The target was an ArsR-family DNA-binding transcriptional regulator from Pseudomonadota.

Target sequence: MIMEPAALDRIFHALSDRSRRGMVDRLGRGPASVMELAKPLSMTLPTVMKHLSVLESSGLVLSEKAGRVRTYHLQQEALGHLDRWISERNRQS

Starting nanobody (VHH), numbered sequentially along the chain: QLQLVESGGGLVQAGGSMRLSCAASRNIGVYAMGWHRQAPGKQRELVAKIVNVATRYADSVKGRFTISRDNTKNTVYLQMNSLKVEDTAVYYCAAHDPDDDADYWGQGTQVTVSS

Backbone model:
Amino acid sequence: MIMEPAALDRIFHALSDRSRRGMVDRLGRGPASVMELAKPLSMTLPTVMKHLSVLESSGLVLSEKAGRVRTYHLQQEALGHLDRWISERNRQS
Amino acid sequence: QLQLVESGGGLVQAGGSMRLSCAASRNIGVYAMGWHRQAPGKQRELVAKIVNVATRYADSVKGRFTISRDNTKNTVYLQMNSLKVEDTAVYYCAAHDPDDDADYWGQGTQVTVSS
């Protein structure tokens, strides 16, 4: 599948925010719920959910609901697309 | 309100292939789309999920199943190859709207793998 330009745009946009990068860092250490992400960041739950929506729409995270709790997981595949794009530009220098 | 309709299920012999389709009633470009299945007497389990360019698969189907999407047709597919009797289940299309934290489910399509 040829990756659409909009798909890469969503990944870059998701990572252009300090709070979202912090969430990605935390999720790199294991899955987390909205509450588990919100508490250390001193952010409200609605604000964290808005950031997670941007991350999920980019494919950087995926979520699964078990009972009443939604747990978020970092998706290395989306980071892989970014890594390949960066690596190709470095190879050309 | 998002509506999801599965199609493509049926009877197939072990070792065979089948493709499931899930038509959405509106644009699915921002949704996390997926397939789940439920075999008789078992809990519903994730089979595959796709959002943007990222995919995730259950270990039991890796290498045999492929999820894909066509946003111009608002459709998600599950290509199932090398089918086994243990793949027999009702397959459900699912969507998660991350903006509203809302989940949507189709009614399901039966896949039966015979030996």

All structures and binding effects described here were predicted by computation, and none were measured.

The first step changed valine 51 to glycine and asparagine 52 to valine in the binder's CDR2. Val51 had rested against target Ser57 and Leu62, while Asn52 had packed against target Ala7 and Ser58 and hydrogen-bonded to their backbones. The variant ranked lower than the starting design, which remained the template, the best design so far and the basis for further edits. No reliable binding pose emerged. Neither new side chain can form hydrogen bonds and glycine offers little packing, so either edit could have been responsible.

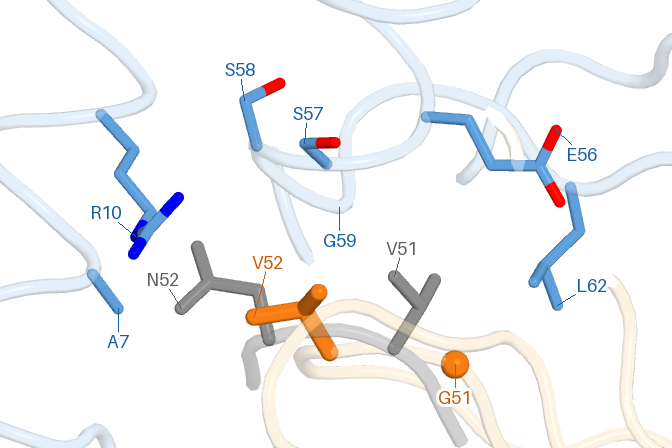
Valine 51 to glycine and asparagine 52 to valine, with old side chains gray, new ones orange and target residues, including Ala7, Ser57, Ser58 and Leu62, blue. Here and below, any dashes link polar atoms that lie close in one sampled model; the text goes by what most predictions agree on, which may be fewer bonds.

Step 2 combined alanine 54 to tyrosine in CDR2 with aspartate 101 to lysine in CDR3. Ala54 had touched target Gly59, and Asp101 had contacted target Met49 and formed a salt bridge with target Arg70. Predicted affinity was lower. The binder could not be placed with confidence. Repulsion between the lysine and target Arg70 was a plausible cause, although the tyrosine may have contributed.

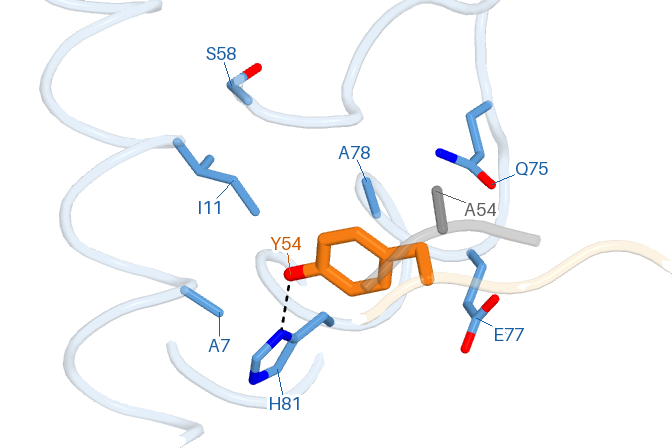
Alanine 54 to tyrosine, near target Ile11, Glu77, Ala78 and His81.

Step 3 changed arginine 56 to leucine in CDR2 and aspartate 103 to glutamate in CDR3. Arg56 had lain against target Leu62 and His73 and paired with target Glu64, while Asp103 had paired with target Arg70. This design was predicted to bind worse. Glu103 kept its salt bridge, but Leu56 only grazed target Leu62, and binder Thr55 lost a hydrogen bond to target Glu77. These losses probably outweighed some new packing by binder Val53 and Ala54.

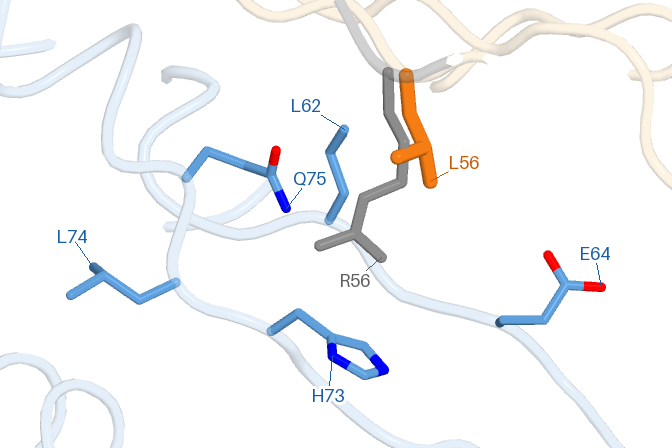
Arginine 56 to leucine, with target Leu62, Glu64 and His73.

Step 4 paired valine 30 to lysine, in CDR1, with arginine 56 to glycine. Val30 had only brushed target Ser57, whereas Arg56 had engaged target Leu62, Glu64 and His73. The pair was predicted to diminish binding. Lys30 stayed peripheral, Gly56 made no lasting contact, and the hold of CDR3 on target Glu56 and Met49 loosened. Removal of the long side chain at binder position 56 seemed the likelier cause.

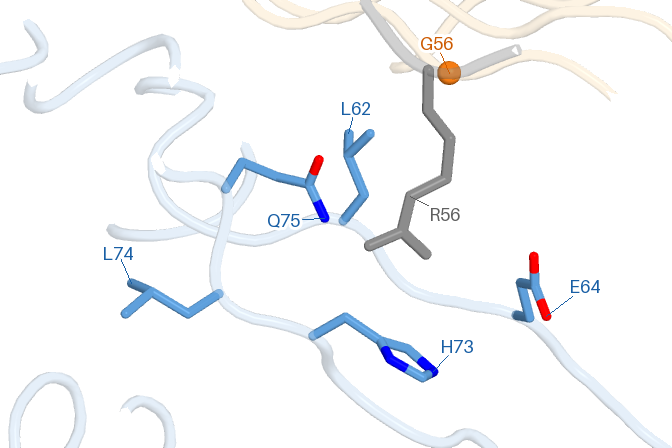
Arginine 56 to glycine, with target Leu62, Glu64 and His73.

In step 5 the edits were asparagine 52 to glycine and, in CDR3, proline 98 to tyrosine. Asn52 had bonded to the target backbone at Ala7 and Ser58, and Pro98 had sat against a target helix at Ser53 and Glu56. The variant ranked far lower. It had no dependable pose, perhaps because glycine could not bridge the two target segments as asparagine had.

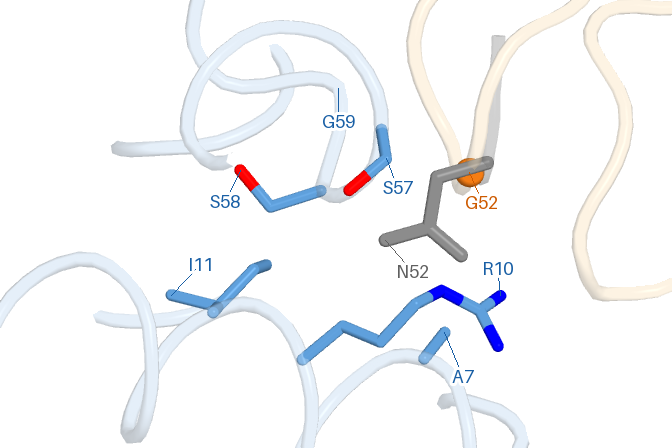
Asparagine 52 to glycine, among target Ala7, Arg10 and Ser58.

Step 6 made a single edit, alanine 54 to phenylalanine, at the residue touching target Gly59. Predicted affinity was essentially unchanged, and the template was kept. The ring reached target Met3, Ile11, Gly59, Glu77, Ala78 and His81. However, binder Val53 shifted from target Met3 and His81 to Ala7, and binder Thr55 lost a hydrogen bond to target Glu77. The ring may therefore have gained its packing at its neighbours' expense.

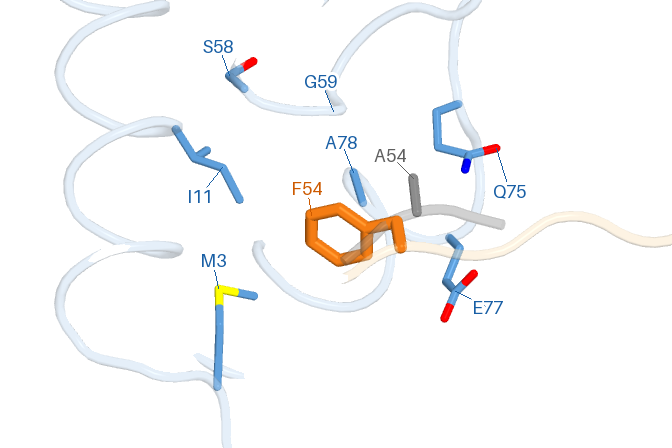
Alanine 54 to phenylalanine, with target Met3, Ile11, Gly59 and Ala78.

Step 7 changed asparagine 52 to aspartate and proline 98 to phenylalanine. The asparagine had held target Ala7 and Ser58, and the proline had met target Ser53 and Glu56. The design was predicted to bind far worse. Its placement on the target was uncertain. Aspartate resembles asparagine in shape but lacks the amide that donates hydrogen bonds to backbone carbonyls, a possible explanation that could not be separated from the phenylalanine's effect.

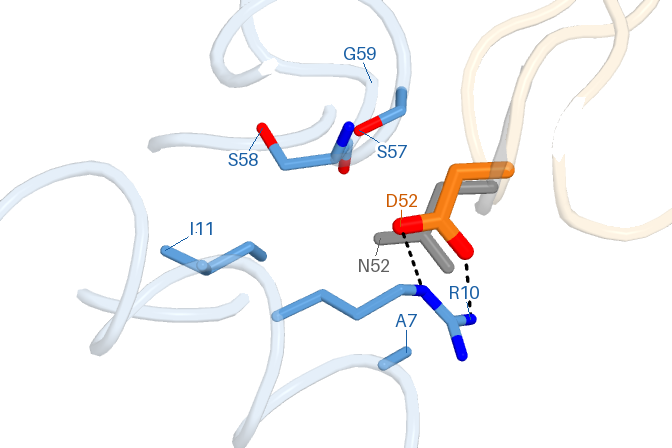
Asparagine 52 to aspartate, near target Ala7, Arg10 and Ser58.

Step 8 changed alanine 54 to arginine, again at the contact with target Gly59. Predicted affinity was far lower. No convincing complex formed. Since phenylalanine had fitted here, the difficulty was probably less one of size than of putting a positive charge in a partly hydrophobic site.

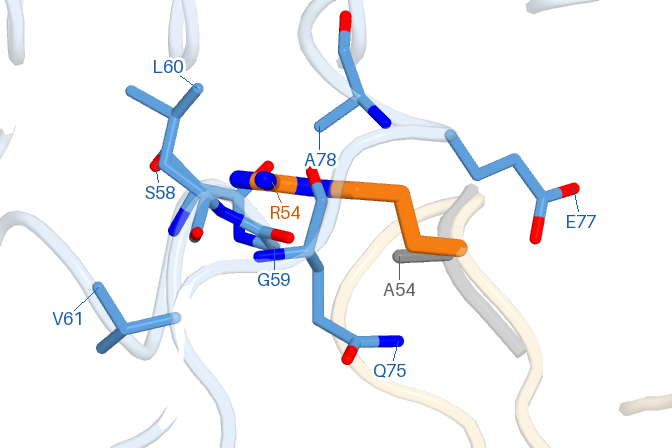
Alanine 54 to arginine, laid onto the template's pose beside target Gly59, Gln75, Glu77 and Ala78.

Step 9 combined asparagine 52 to arginine with aspartate 101 to serine. Asn52 had linked target Ala7 and Ser58, and Asp101 had engaged target Met49 and Arg70. Together the edits were predicted to diminish binding greatly. The pose was unresolved. Arginine was probably too long to reproduce the backbone bonds, and serine could not supply a salt bridge.

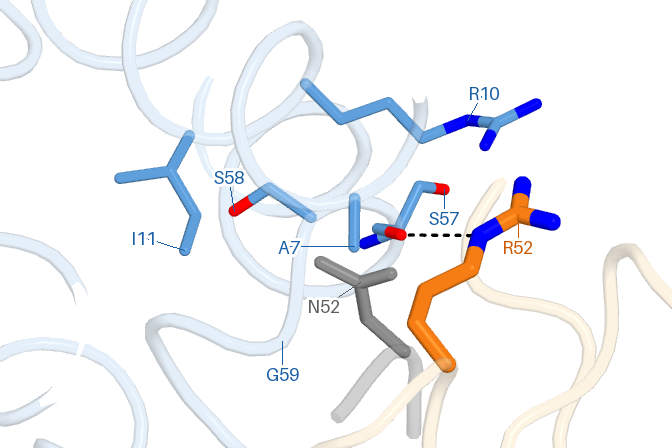
Asparagine 52 to arginine, with target Ala7, Arg10 and Ser58.

Step 10 changed only asparagine 52 to histidine, replacing the partner of target Ala7 and Ser58. The variant ranked far lower. It too lacked a reliable pose, so one edit here sufficed to disrupt the modelled interface. Histidine can form hydrogen bonds, but its ring presumably could not match the geometry of the smaller amide.

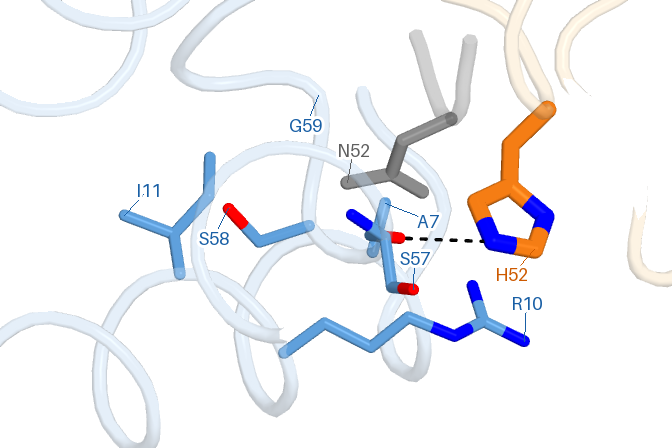
Asparagine 52 to histidine, beside target Ala7, Ile11 and Ser58.

Step 11 changed alanine 54 to serine, opposite target Gly59. The design ranked about level with the template and was not carried forward. Ser54 hydrogen-bonded to the backbone of target Gly59 and also touched target Gln75. The new bond may only have repaid the cost of removing water from the hydroxyl.

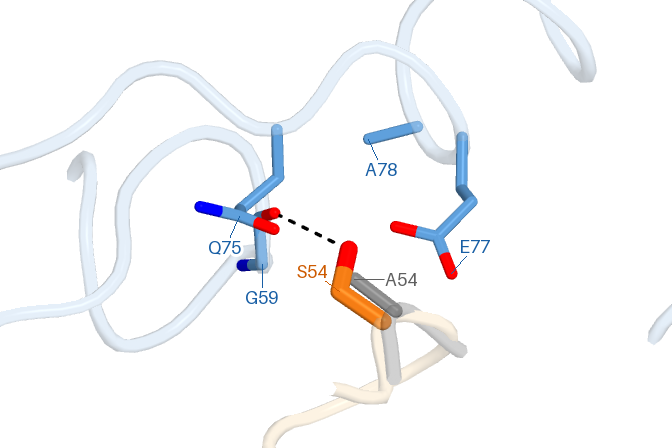
Alanine 54 to serine, with target Gly59 and Gln75.

Step 12 changed valine 53 to glutamine in CDR2, where the valine had leaned on target Met3 and His81. The edit was predicted to boost binding, and this design became the template. Gln53 lay along target Met3, Glu4 and Ala7 and hydrogen-bonded to the backbone of Glu4, while its own backbone bonded to target His81. A longer side chain with a polar tip apparently suited the exposed backbone of the target's N-terminal loop.

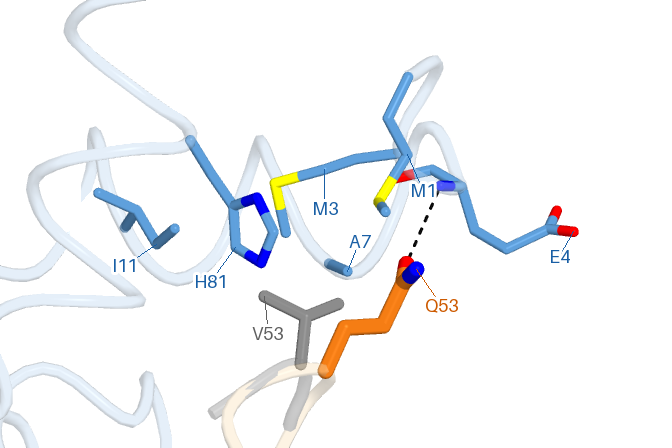
Valine 53 to glutamine, with target Met3, Glu4, Ala7 and His81.

Step 13 combined glutamine 53 to valine with proline 98 to tyrosine. Gln53 had held the target's N-terminal loop and His81, and Pro98 had touched target Ser53 and Glu56. Predicted affinity was lower than the template's. Val53 packed without the glutamine's hydrogen bonds, Tyr98 contacted target Glu56 and Ser57, and binder His96 lost its bond to target Glu56. The reversion alone could have explained the decline. Because a pose survived with Tyr98, the loss of one in step 5 probably stemmed from the glycine.

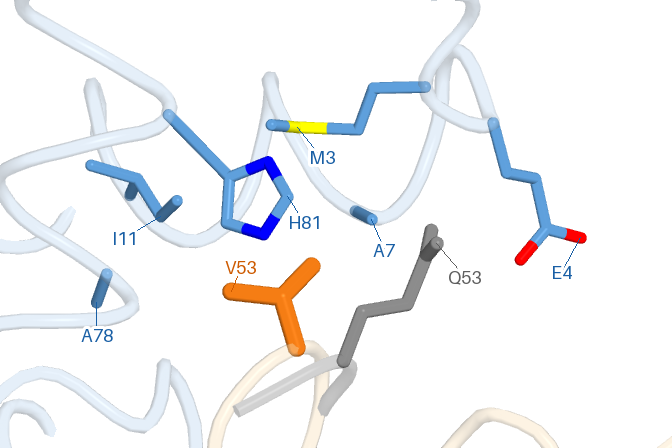
Glutamine 53 to valine, near target Met3, Glu4, Ala78 and His81.

Step 14 changed glycine 29 to asparagine, in CDR1, and alanine 54 to phenylalanine. Gly29 had made no stable contact, and Ala54 had touched target Gly59. The variant ranked higher and became the template, retaining Gln53. The backbone of Asn29 bonded to target Arg10, and Phe54 made the same contacts as in step 6 plus one with target Met1. Phenylalanine alone had been neutral, so the gain may have come from Asn29, from a better fit of the ring beside Gln53, or from both.

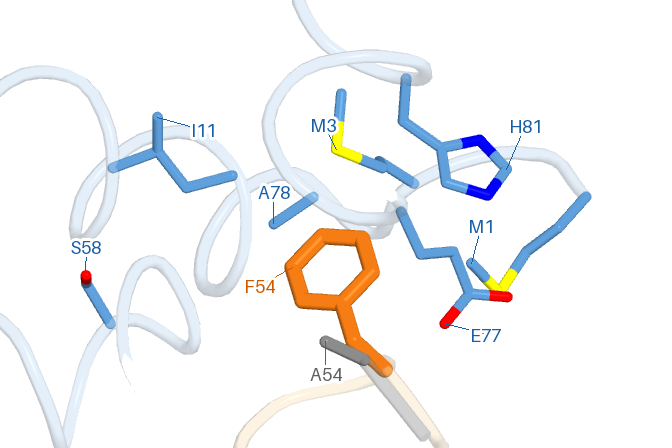
Alanine 54 to phenylalanine, among target Met1, Met3, Ile11, Ala78 and His81.

Step 15 changed histidine 96 to arginine in CDR3. The histidine had hydrogen-bonded to target Glu56 and Arg70 and packed against the latter. The design was predicted to bind worse and was set aside. Arg96 formed a salt bridge with target Glu56 and a hydrogen bond to target Tyr72, but brought its charge close to target Arg70. That repulsion, along with lost CDR2 contacts to target Leu62 and Gln75, likely outweighed the new bonds.

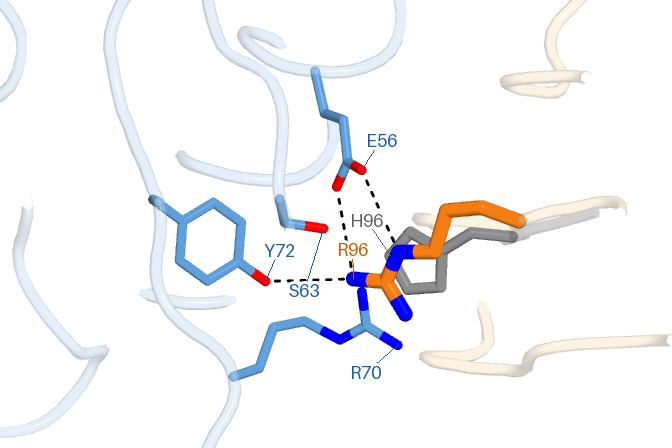
Histidine 96 to arginine, with target Glu56, Arg70 and Tyr72.

Step 16 paired valine 30 to threonine with arginine 56 to tyrosine. In this template, Val30 had skimmed target Arg10 and Ser57, and Arg56 had contacted only target Leu62, without its earlier salt bridge. Predicted affinity was higher, and both edits were kept. Thr30 remained marginal and Tyr56 covered target Leu62, while the binder's framework residues His36 and Leu46 gained a hydrogen bond and packing, respectively, with target Glu64. Tyrosine may have preserved packing that leucine and glycine could not while letting the framework approach, although neither edit was tested alone.

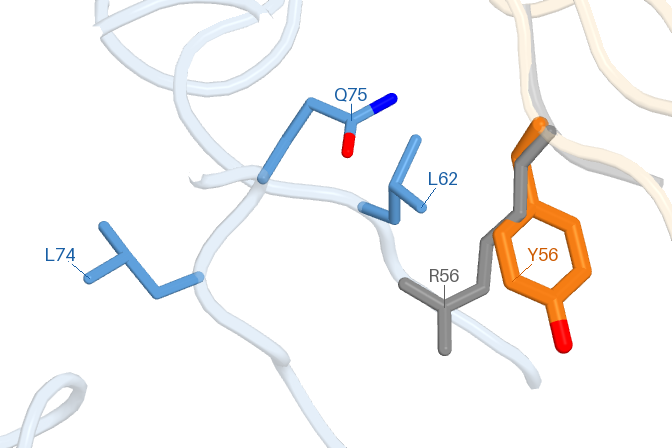
Arginine 56 to tyrosine, with target Leu62, Leu74 and Gln75.

This design was the best overall and ranked far higher than the start, with a confidently predicted interface. It carried glycine 29 to asparagine, valine 30 to threonine, valine 53 to glutamine, alanine 54 to phenylalanine and arginine 56 to tyrosine.

Final sequence: QLQLVESGGGLVQAGGSMRLSCAASRNINTYAMGWHRQAPGKQRELVAKIVNQFTYYADSVKGRFTISRDNTKNTVYLQMNSLKVEDTAVYYCAAHDPDDDADYWGQGTQVTVSS

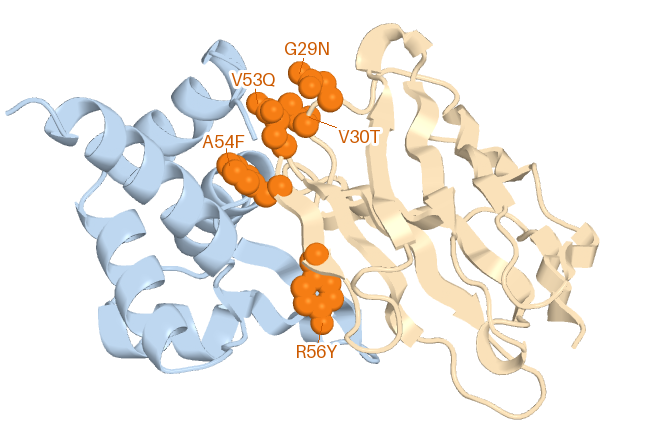
The whole final complex, with the target pale blue, the binder pale orange and the side chains that differ from the start as orange spheres.

Overall, the predictions favored a binder anchored through CDR2, with Asn52 bridging the target backbone at Ala7 and Ser58 and Gln53 bonding to the target's N-terminal loop. Aromatic residues suited binder position 54, against target Met3, Ile11, Ala78 and His81, and position 56, against target Leu62, though each improved the ranking only alongside a CDR1 edit. In CDR3, the favored designs kept Pro98 and Asp99 against target Ser53 and surrounded target Arg70 with binder His96, Asp101 and Asp103. The predictions argued most strongly against replacing Asn52 or placing arginine at binder position 54. They also disfavored positive charge near target Arg70 and, on the evidence of paired edits, leucine or glycine at binder position 56.